The chemical problem at this site is how to cover a patch of nonpolar side chains while also satisfying the exposed backbone carbonyls and charged groups scattered around it. The target was a transcriptional regulator from Burkholderia, possibly just one domain of it, and the binder was an 89-residue helical miniprotein.

Target sequence: MATNPRGRKTMRTVATENKVPQTLPAIGFSRWEQLKHFIPVSRETWRKLVKDGRAPQPQRWTERCTVYSNEEVHRWMKDPAGYQAPKSIAL

Starting binder sequence: SEEEEEAEREFLAAVERLLSQPEPALFDISLVMRDFFDRISDRFILRNGRRIIRKVRRLARRYGNYEAGRRMVSNLELQIMLAEEEARQ

Modelled complex:
Amino acid sequence: MATNPRGRKTMRTVATENKVPQTLPAIGFSRWEQLKHFIPVSRETWRKLVKDGRAPQPQRWTERCTVYSNEEVHRWMKDPAGYQAPKSIAL
Amino acid sequence: SEEEEEAEREFLAAVERLLSQPEPALFDISLVMRDFFDRISDRFILRNGRRIIRKVRRLARRYGNYEAGRRMVSNLELQIMLAEEEARQ
Repeated sequence: MATNPRGRKTMRTVATENKVPQTLPAIGFSRWEQLKHFIPVSRETWRKLVKDGRAPQPQRWTERCTVYSNEEVHRWMKDPAGYQAPKSIAL
Repeated sequence: SEEEEEAEREFLAAVERLLSQPEPALFDISLVMRDFFDRISDRFILRNGRRIIRKVRRLARRYGNYEAGRRMVSNLELQIMLAEEEARQ
């Protein structure tokens, strides 16, 4: 007969997070400088993936302000190899 | 290389530490993955990536941390895919 399925809550003794951001917000928008801490590829690779429609597409708010939807970034992080942008301009 | 072998050892130790926690933070997972990928070549991941994935899966199973393990494996699969695409150019 199966016993107790799970164990125990416990303490978070070690969370030695530095002073950098710990999470990417679930909604809203972020710039690359914020995203890079959560993205497992280089900036150059990210740019290539974006160009191919295989990463979240940037929104340009101003000439100097390009942002990415946090929701799309989270979706990408869940399956980066299989991600397709909702609207991709091929060619 | 000797440096890439050390990077793998450090990576797997960090992976085990994260997987032993009930809910490792996304930031910590990404930092560990990024640090590893920055220290290895495409050649290294093409030759060793599947073996490394198997080790990560075993660790995830050992600690019962399937979601974090799945995410780490997905990142490794991405790196293998990117290295394969680069090799074809």

All structures and binding outcomes here came from computational prediction, and none was measured.

The binder initially used its second and fourth helices. From the second, Leu26 lay against the target's Met77 and Phe27 against its Val20, Gln22, His37 and Phe38, while Ser30 and Arg34 hydrogen bonded to target backbone. From the fourth, Asn75 met the target's Pro40, Leu78 its Trp76 and Pro80, and Leu82 its Thr45, while Glu85 formed a salt bridge with its Arg54. Each step was compared with the parent sequence, meaning the best design up to that point.

Step 1 changed aspartate 28 to asparagine and phenylalanine 37 to serine, and predicted affinity fell sharply. The binder's Asp28 had no lasting target contact, and its Phe37 only grazed the target's Pro40. The variant could not be placed reliably on the target. Losing an aromatic ring might have weakened the binder's own core, but the contacts did not explain the result.

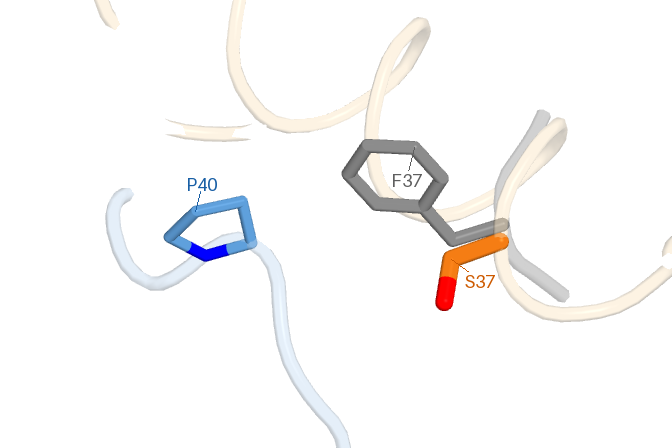
Binder phenylalanine 37 to serine near target Pro40, with the old side chain gray, the new one orange and target residues blue. Dashes in these pictures mark polar contacts in a single prediction; a bond that most other predictions lack is treated as absent in the text.

Step 2, leucine 82 to threonine, was predicted to be strongly deleterious. The binder's Leu82 had rested on the target's Thr45, and with threonine there was no dependable binding arrangement. A shorter, more polar side chain probably could not supply the same nonpolar cover.

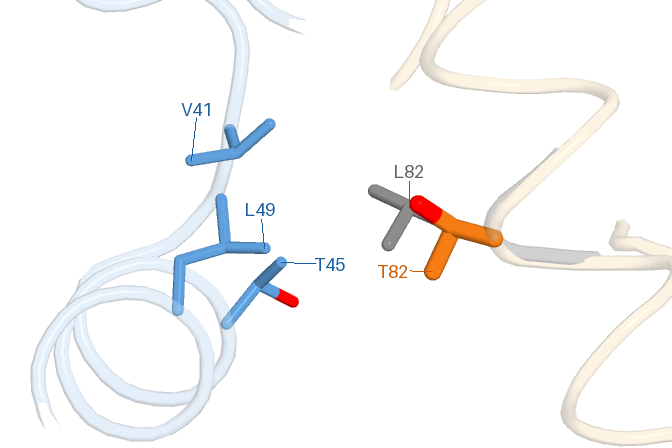
Leucine 82 to threonine, overlaid on the earlier pose, with target Val41, Thr45 and Leu49.

With serine 30 to tryptophan in step 3, the binder was predicted to bind far more weakly. Its Ser30 had fitted against the target's Phe38 and hydrogen bonded to that residue's backbone. The model found no convincing placement for the variant, suggesting that an indole was too large for this close approach.

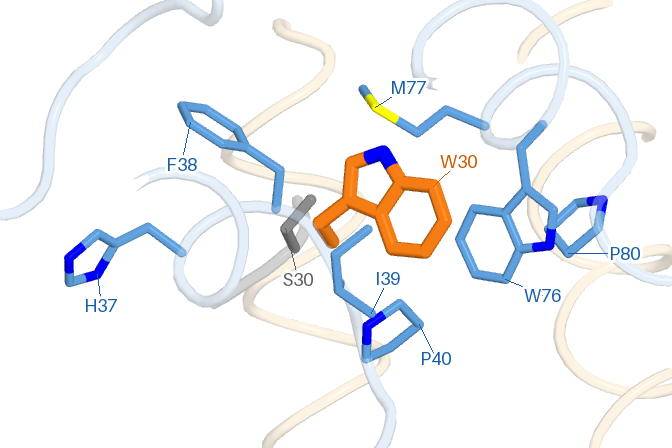
Serine 30 to tryptophan among target residues including Phe38, Pro40 and Met77.

Step 4 combined phenylalanine 27 to serine with leucine 82 to lysine, and the predicted effect was strongly negative. The binder gave up both the ring lying on the target's Val20, Gln22, His37 and Phe38 and the leucine on its Thr45, and its position became uncertain. Either loss of hydrophobic surface could have been responsible.

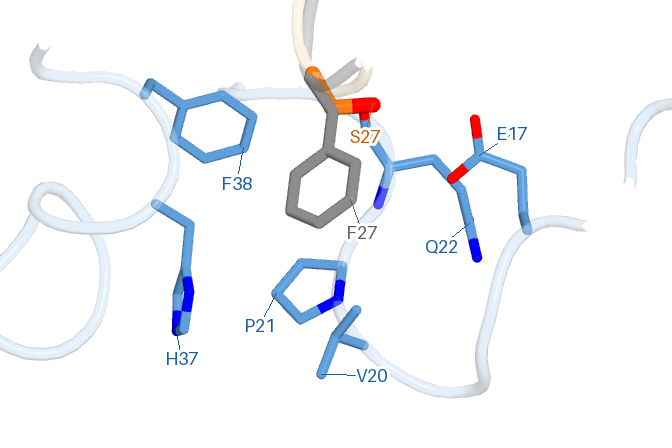
Phenylalanine 27 to serine, overlaid on the earlier pose, near target Val20, Gln22, His37 and Phe38.

In step 5, arginine 70 to lysine came with glutamine 79 to phenylalanine, and predicted affinity increased. Binder position 70 made no persistent target contact with either residue. The binder's Gln79 had only skimmed the target's Pro40 and Val41, whereas Phe79 settled against Pro40. Aromatic rings pair well with proline, making this the likelier source of the gain, although neither replacement was tested alone. Both entered the parent sequence.

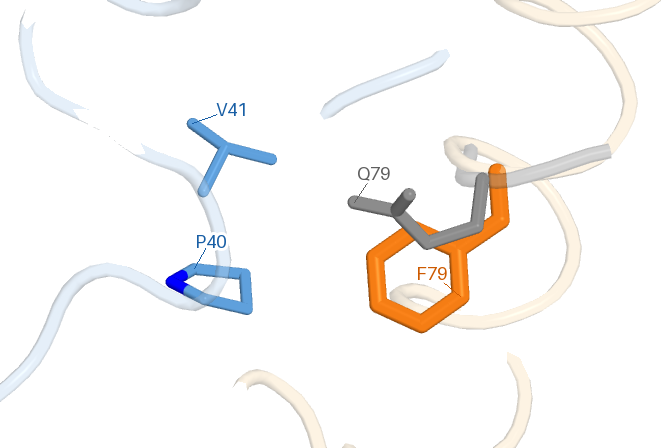
Glutamine 79 to phenylalanine beside target Pro40 and Val41.

Step 6 took asparagine 75 to tryptophan, which was predicted to be beneficial. Where the binder's Asn75 had touched only the target's Pro40, the indole reached Pro40, Trp76, Met77 and Pro80, apparently filling a nonpolar hollow. The binder's Met33 also came onto Pro40, although its Ser30 lost the hydrogen bond to target Phe38 and its Leu78 parted from target Trp76. Trp75 was kept, and in this new parent sequence Ser30 bonded instead to the backbone of the target's His37 and Ile39.

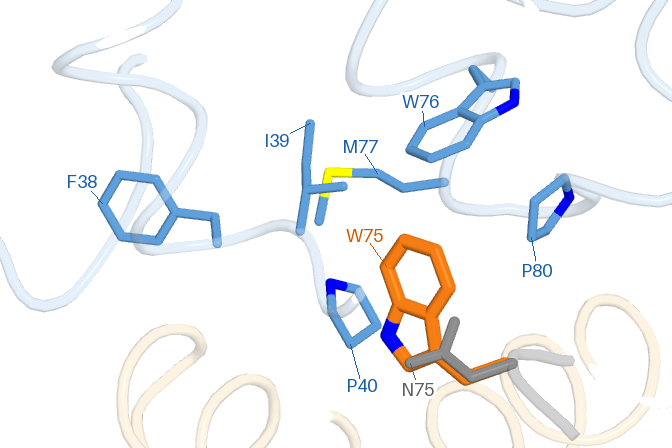
Asparagine 75 to tryptophan with target residues including Pro40, Trp76, Met77 and Pro80.

Predicted affinity decreased in step 7, arginine 71 to threonine. The binder's Arg71 had brushed the target's Met77, while Thr71 contacted its Lys78 and hydrogen bonded to the backbone there. The binder shifted, with Phe27 leaving the target's Val20 and His37, and Ser30 no longer resting on its Phe38. The new hydrogen bond brought no net benefit, though the contacts left the cause uncertain.

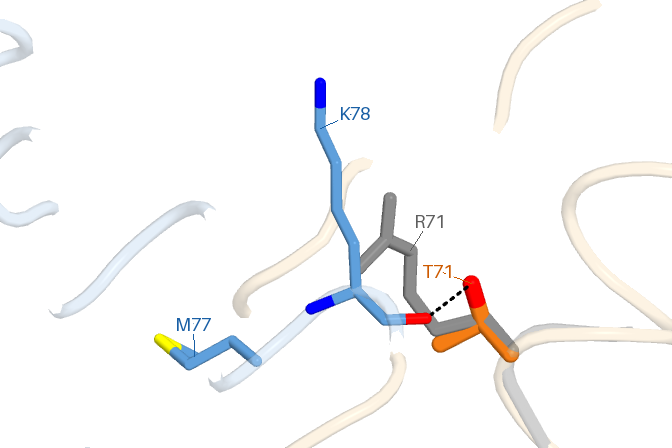
Arginine 71 to threonine near target Met77 and Lys78, with the old binder overlaid on the new pose.

Step 8 paired arginine 34 to glutamate with glutamate 85 to glutamine, and predicted affinity fell steeply. The binder's Glu34 still touched the target's Pro40 but lost the hydrogen bond to its Val41 backbone, as expected for a carboxylate, which cannot donate to a carbonyl. Neutral Gln85 gave up the salt bridge to target Arg54 and only grazed target Asp52. The binder moved, and either replacement could have caused the decline.

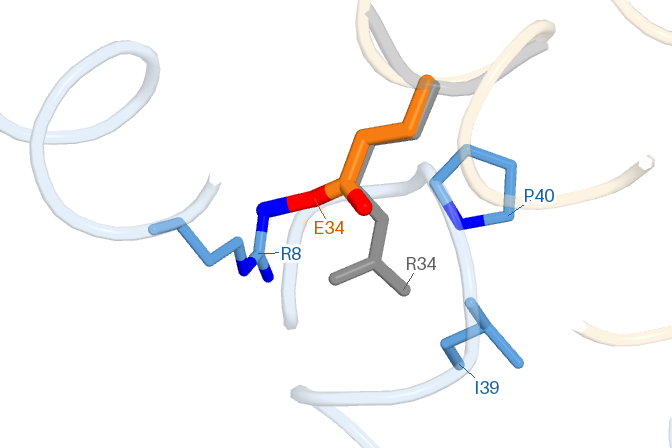
Arginine 34 to glutamate near target Arg8, Ile39 and Pro40, with the old binder overlaid on the new pose.

Aspartate 38 to arginine, in step 9, was predicted to be neutral and was not retained. Neither binder side chain held a target contact. The pose nevertheless shifted, costing the same Phe27 and Ser30 contacts as in step 7, so those losses alone need not lower predicted affinity.

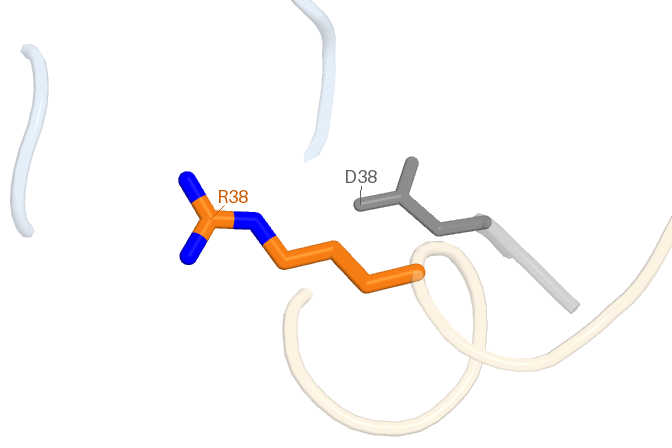
Aspartate 38 to arginine, with no target residue close enough to draw.

Step 10 introduced arginine 34 to tyrosine and glutamate 85 to methionine, with a large decrease in predicted affinity. In a shifted pose, the binder's Tyr34 touched the target's Met11 and Pro40 and hydrogen bonded to the backbone of Lys9 instead of Val41. Its Met85 hardly reached target Lys48, and the salt bridge was gone. Extra nonpolar surface apparently did not compensate for the original polar interactions.

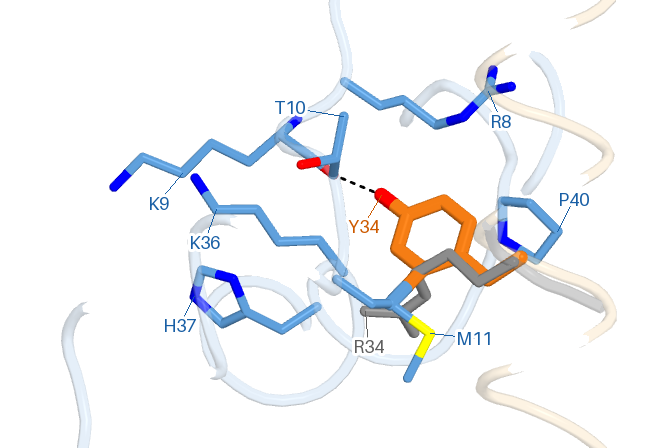
Arginine 34 to tyrosine near target Lys9, Met11 and Pro40, with the old binder overlaid on the new pose.

For step 11, alanine 25 to proline plus phenylalanine 27 to tyrosine, predicted affinity was essentially unchanged. Binder position 25, in a loop, stayed marginally in touch with the target's Gln22. Tyr27 met the target's Val20, His37 and Phe38 just as phenylalanine had, suggesting that either ring served. The parent sequence stood.

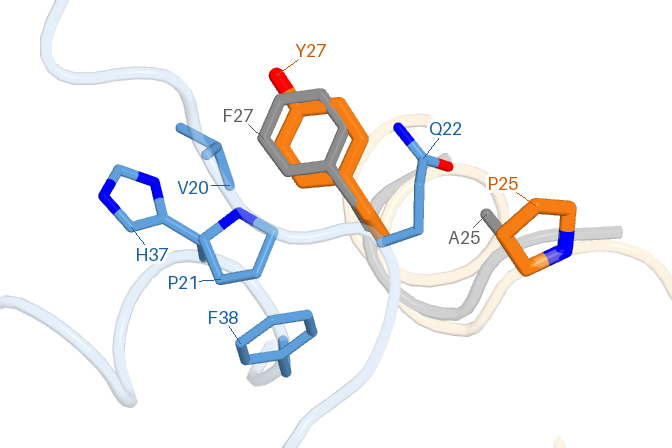
Phenylalanine 27 to tyrosine and alanine 25 to proline, near target Val20, Gln22, His37 and Phe38.

Step 12 changed aspartate 28 to serine and glutamate 77 to lysine, and the predicted effect was negligible. Binder position 28 remained out of contact. Its Glu77 had sat near the like-charged target Asp79, whereas Lys77 just brushed target Ala81. Removing that apparent repulsion brought no net gain, perhaps because water screened it, and neither replacement was kept.

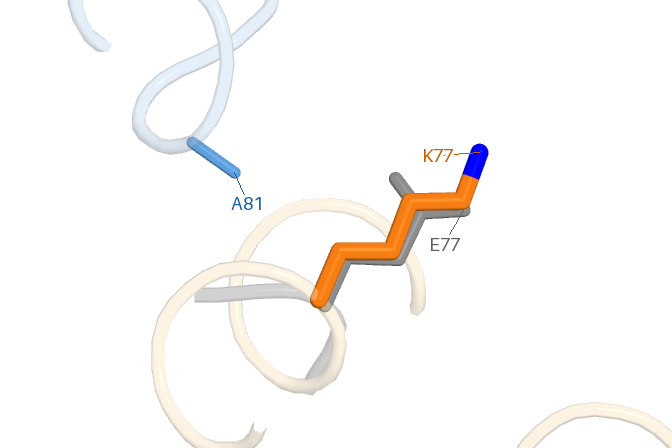
Glutamate 77 to lysine beside target Ala81.

In step 13, serine 30 to methionine together with phenylalanine 79 to isoleucine was predicted to be highly deleterious. The binder's Met30 touched the target's Phe38 and Pro40 but could not reproduce serine's hydrogen bonds. Its Ile79 lost the ring's contact with Pro40 and only skimmed target Val41, and the pose shifted. Both changes were plausible causes.

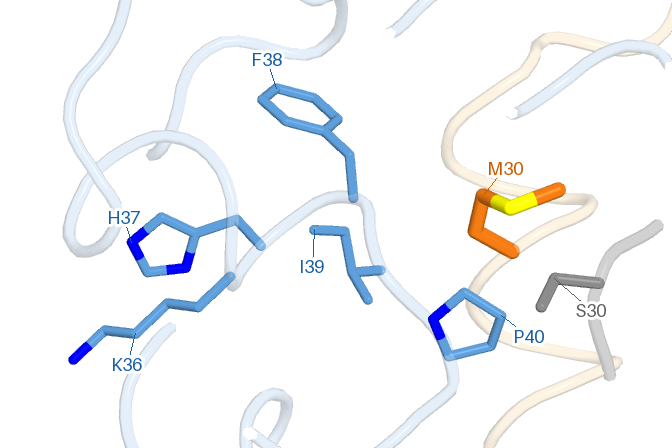
Serine 30 to methionine with target residues including His37, Phe38, Ile39 and Pro40.

Step 14 made serine 30 to methionine alone, and predicted affinity dropped by a wide margin. The binder's Met30 reached the target's Phe38, Pro40 and Met77, but the hydrogen bonds to its His37 and Ile39 were lost. Methionine was therefore enough to cause a large loss. Together with the tryptophan result, this suggested a need for small size, a hydroxyl, or both.

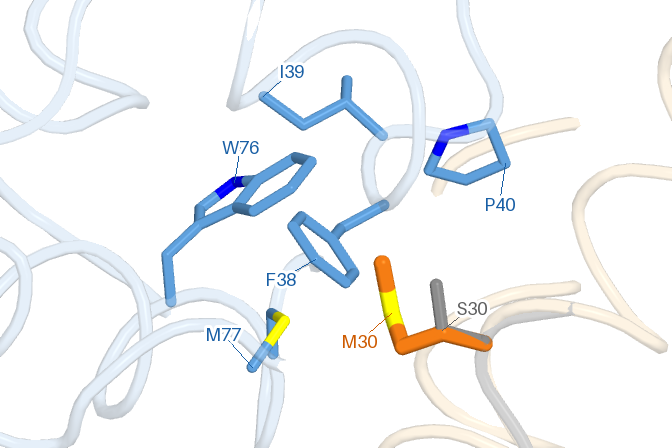
Serine 30 to methionine near target Phe38, Pro40 and Met77, with the old binder overlaid on the new pose.

The predicted effect of step 15, leucine 82 to alanine, was strongly negative. The binder's Ala82 no longer reached the target's Thr45, and the binder repositioned. Since alanine added no polarity, leucine's length and bulk seemed to matter, which also fitted the threonine result.

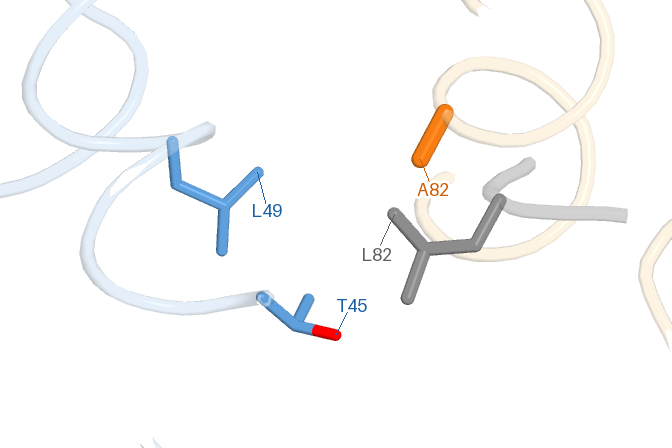
Leucine 82 to alanine near target Thr45 and Leu49.

Step 16, arginine 39 to lysine, left predicted affinity about level and was not carried forward. This binder position kept its charge and stayed clear of the target. Elsewhere, the binder's Phe79 gained contact with target Val41 while its Arg34 lost the hydrogen bond there, so that bond did not appear indispensable.

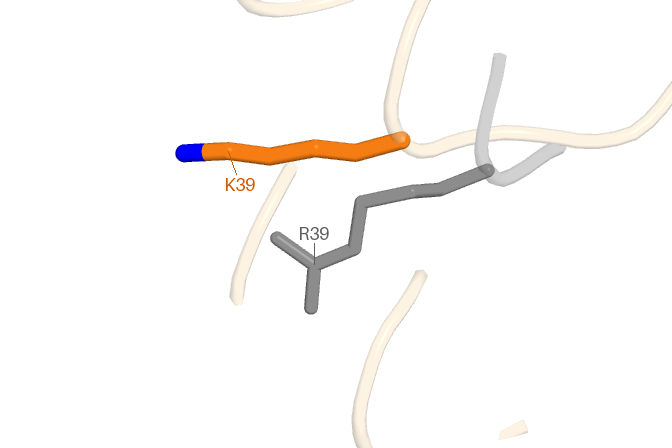
Arginine 39 to lysine, with no target residue near enough to show.

After leucine 78 to phenylalanine and leucine 82 to valine in step 17, the binder was predicted to bind more weakly. Its Leu78 had contacted the target's Pro80, and Phe78 added Val41, Leu49, Trp76 and Ala81. Its Val82 moved from target Thr45 to Val41 as the pose shifted. Shortening residue 82 may have outweighed the ring's broader contact, but the effects were not separated.

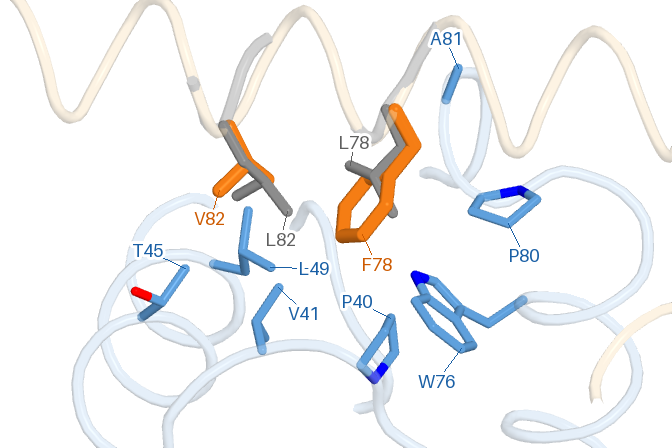
Leucine 78 to phenylalanine and leucine 82 to valine near target Val41, Thr45, Leu49, Trp76 and Pro80, with the old binder overlaid on the new pose.

Step 18 joined arginine 34 to glutamate with leucine 82 to alanine, and predicted affinity decreased greatly. In a displaced pose, the binder's Glu34 stayed on the target's Pro40 without bonding to Val41, and its Ala82 only grazed the target's Val41 and Thr45. Alanine alone had already produced a large loss, so this said little about position 34.

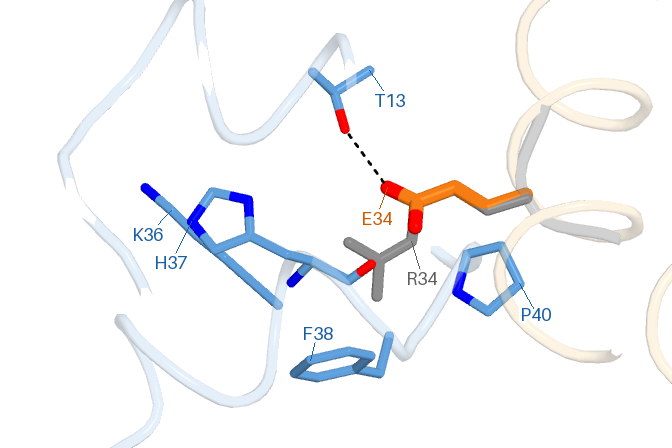
Arginine 34 to glutamate near target Lys36, His37, Phe38 and Pro40, with the old binder overlaid on the new pose.

Leucine 78 to methionine, in step 19, was predicted to be strongly deleterious. The binder's Met78 kept the target's Pro80 and added its Trp76 and Ala81, while binder Arg34 lost its bond to target Val41. That bond had also disappeared in the neutral step 16, so the contacts did not explain the decline. Leucine's branched, less flexible shape may simply have fitted better.

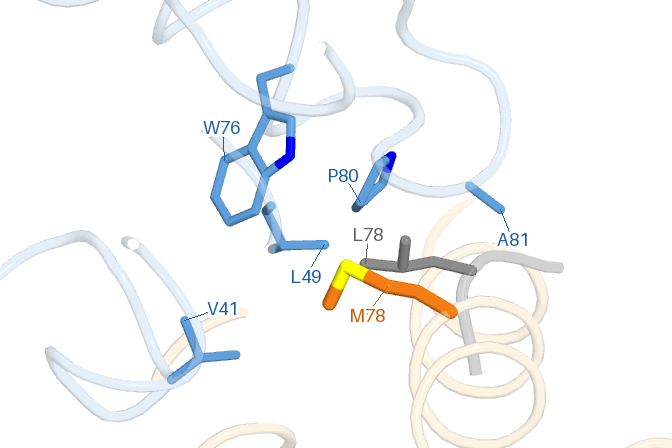
Leucine 78 to methionine among target Val41, Leu49, Trp76, Pro80 and Ala81.

The best design overall was the parent sequence from step 6, carrying arginine 70 to lysine, asparagine 75 to tryptophan and glutamine 79 to phenylalanine. It was predicted to bind far more tightly than the start, with a confidently modelled interface.

Final binder sequence: SEEEEEAEREFLAAVERLLSQPEPALFDISLVMRDFFDRISDRFILRNGRRIIRKVRRLARRYGNYEAGKRMVSWLELFIMLAEEEARQ

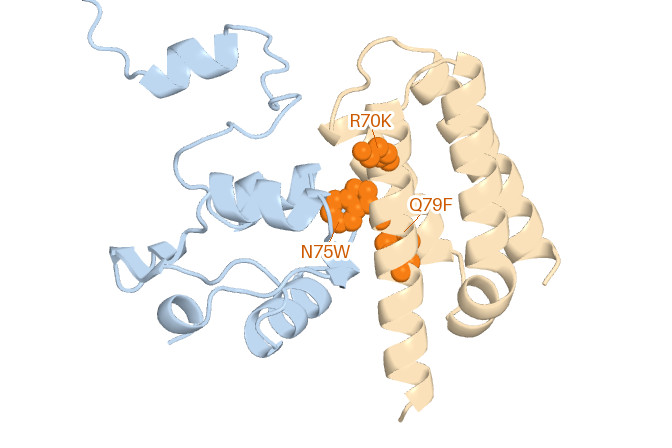
The final complex, with the target pale blue, the binder pale orange and side chains that differ from the start as orange spheres.

For this target, the predictions favored aromatic cover around its Pro40: tryptophan at binder position 75, extending to the target's Trp76, Met77 and Pro80, and probably phenylalanine at 79. They favored serine at binder position 30, against the target's His37 to Ile39 stretch, and leucines at 78 and 82, facing its Pro80 and Thr45. With less certainty, because these were only changed alongside other residues, they supported an aromatic at binder position 27, arginine at 34 near the target's Val41 backbone, and glutamate at 85 opposite its Arg54. They argued against bulk at binder position 30, shorter residues at 82, threonine at 71 and methionine at 78, and wider contact alone was no guarantee of higher predicted affinity.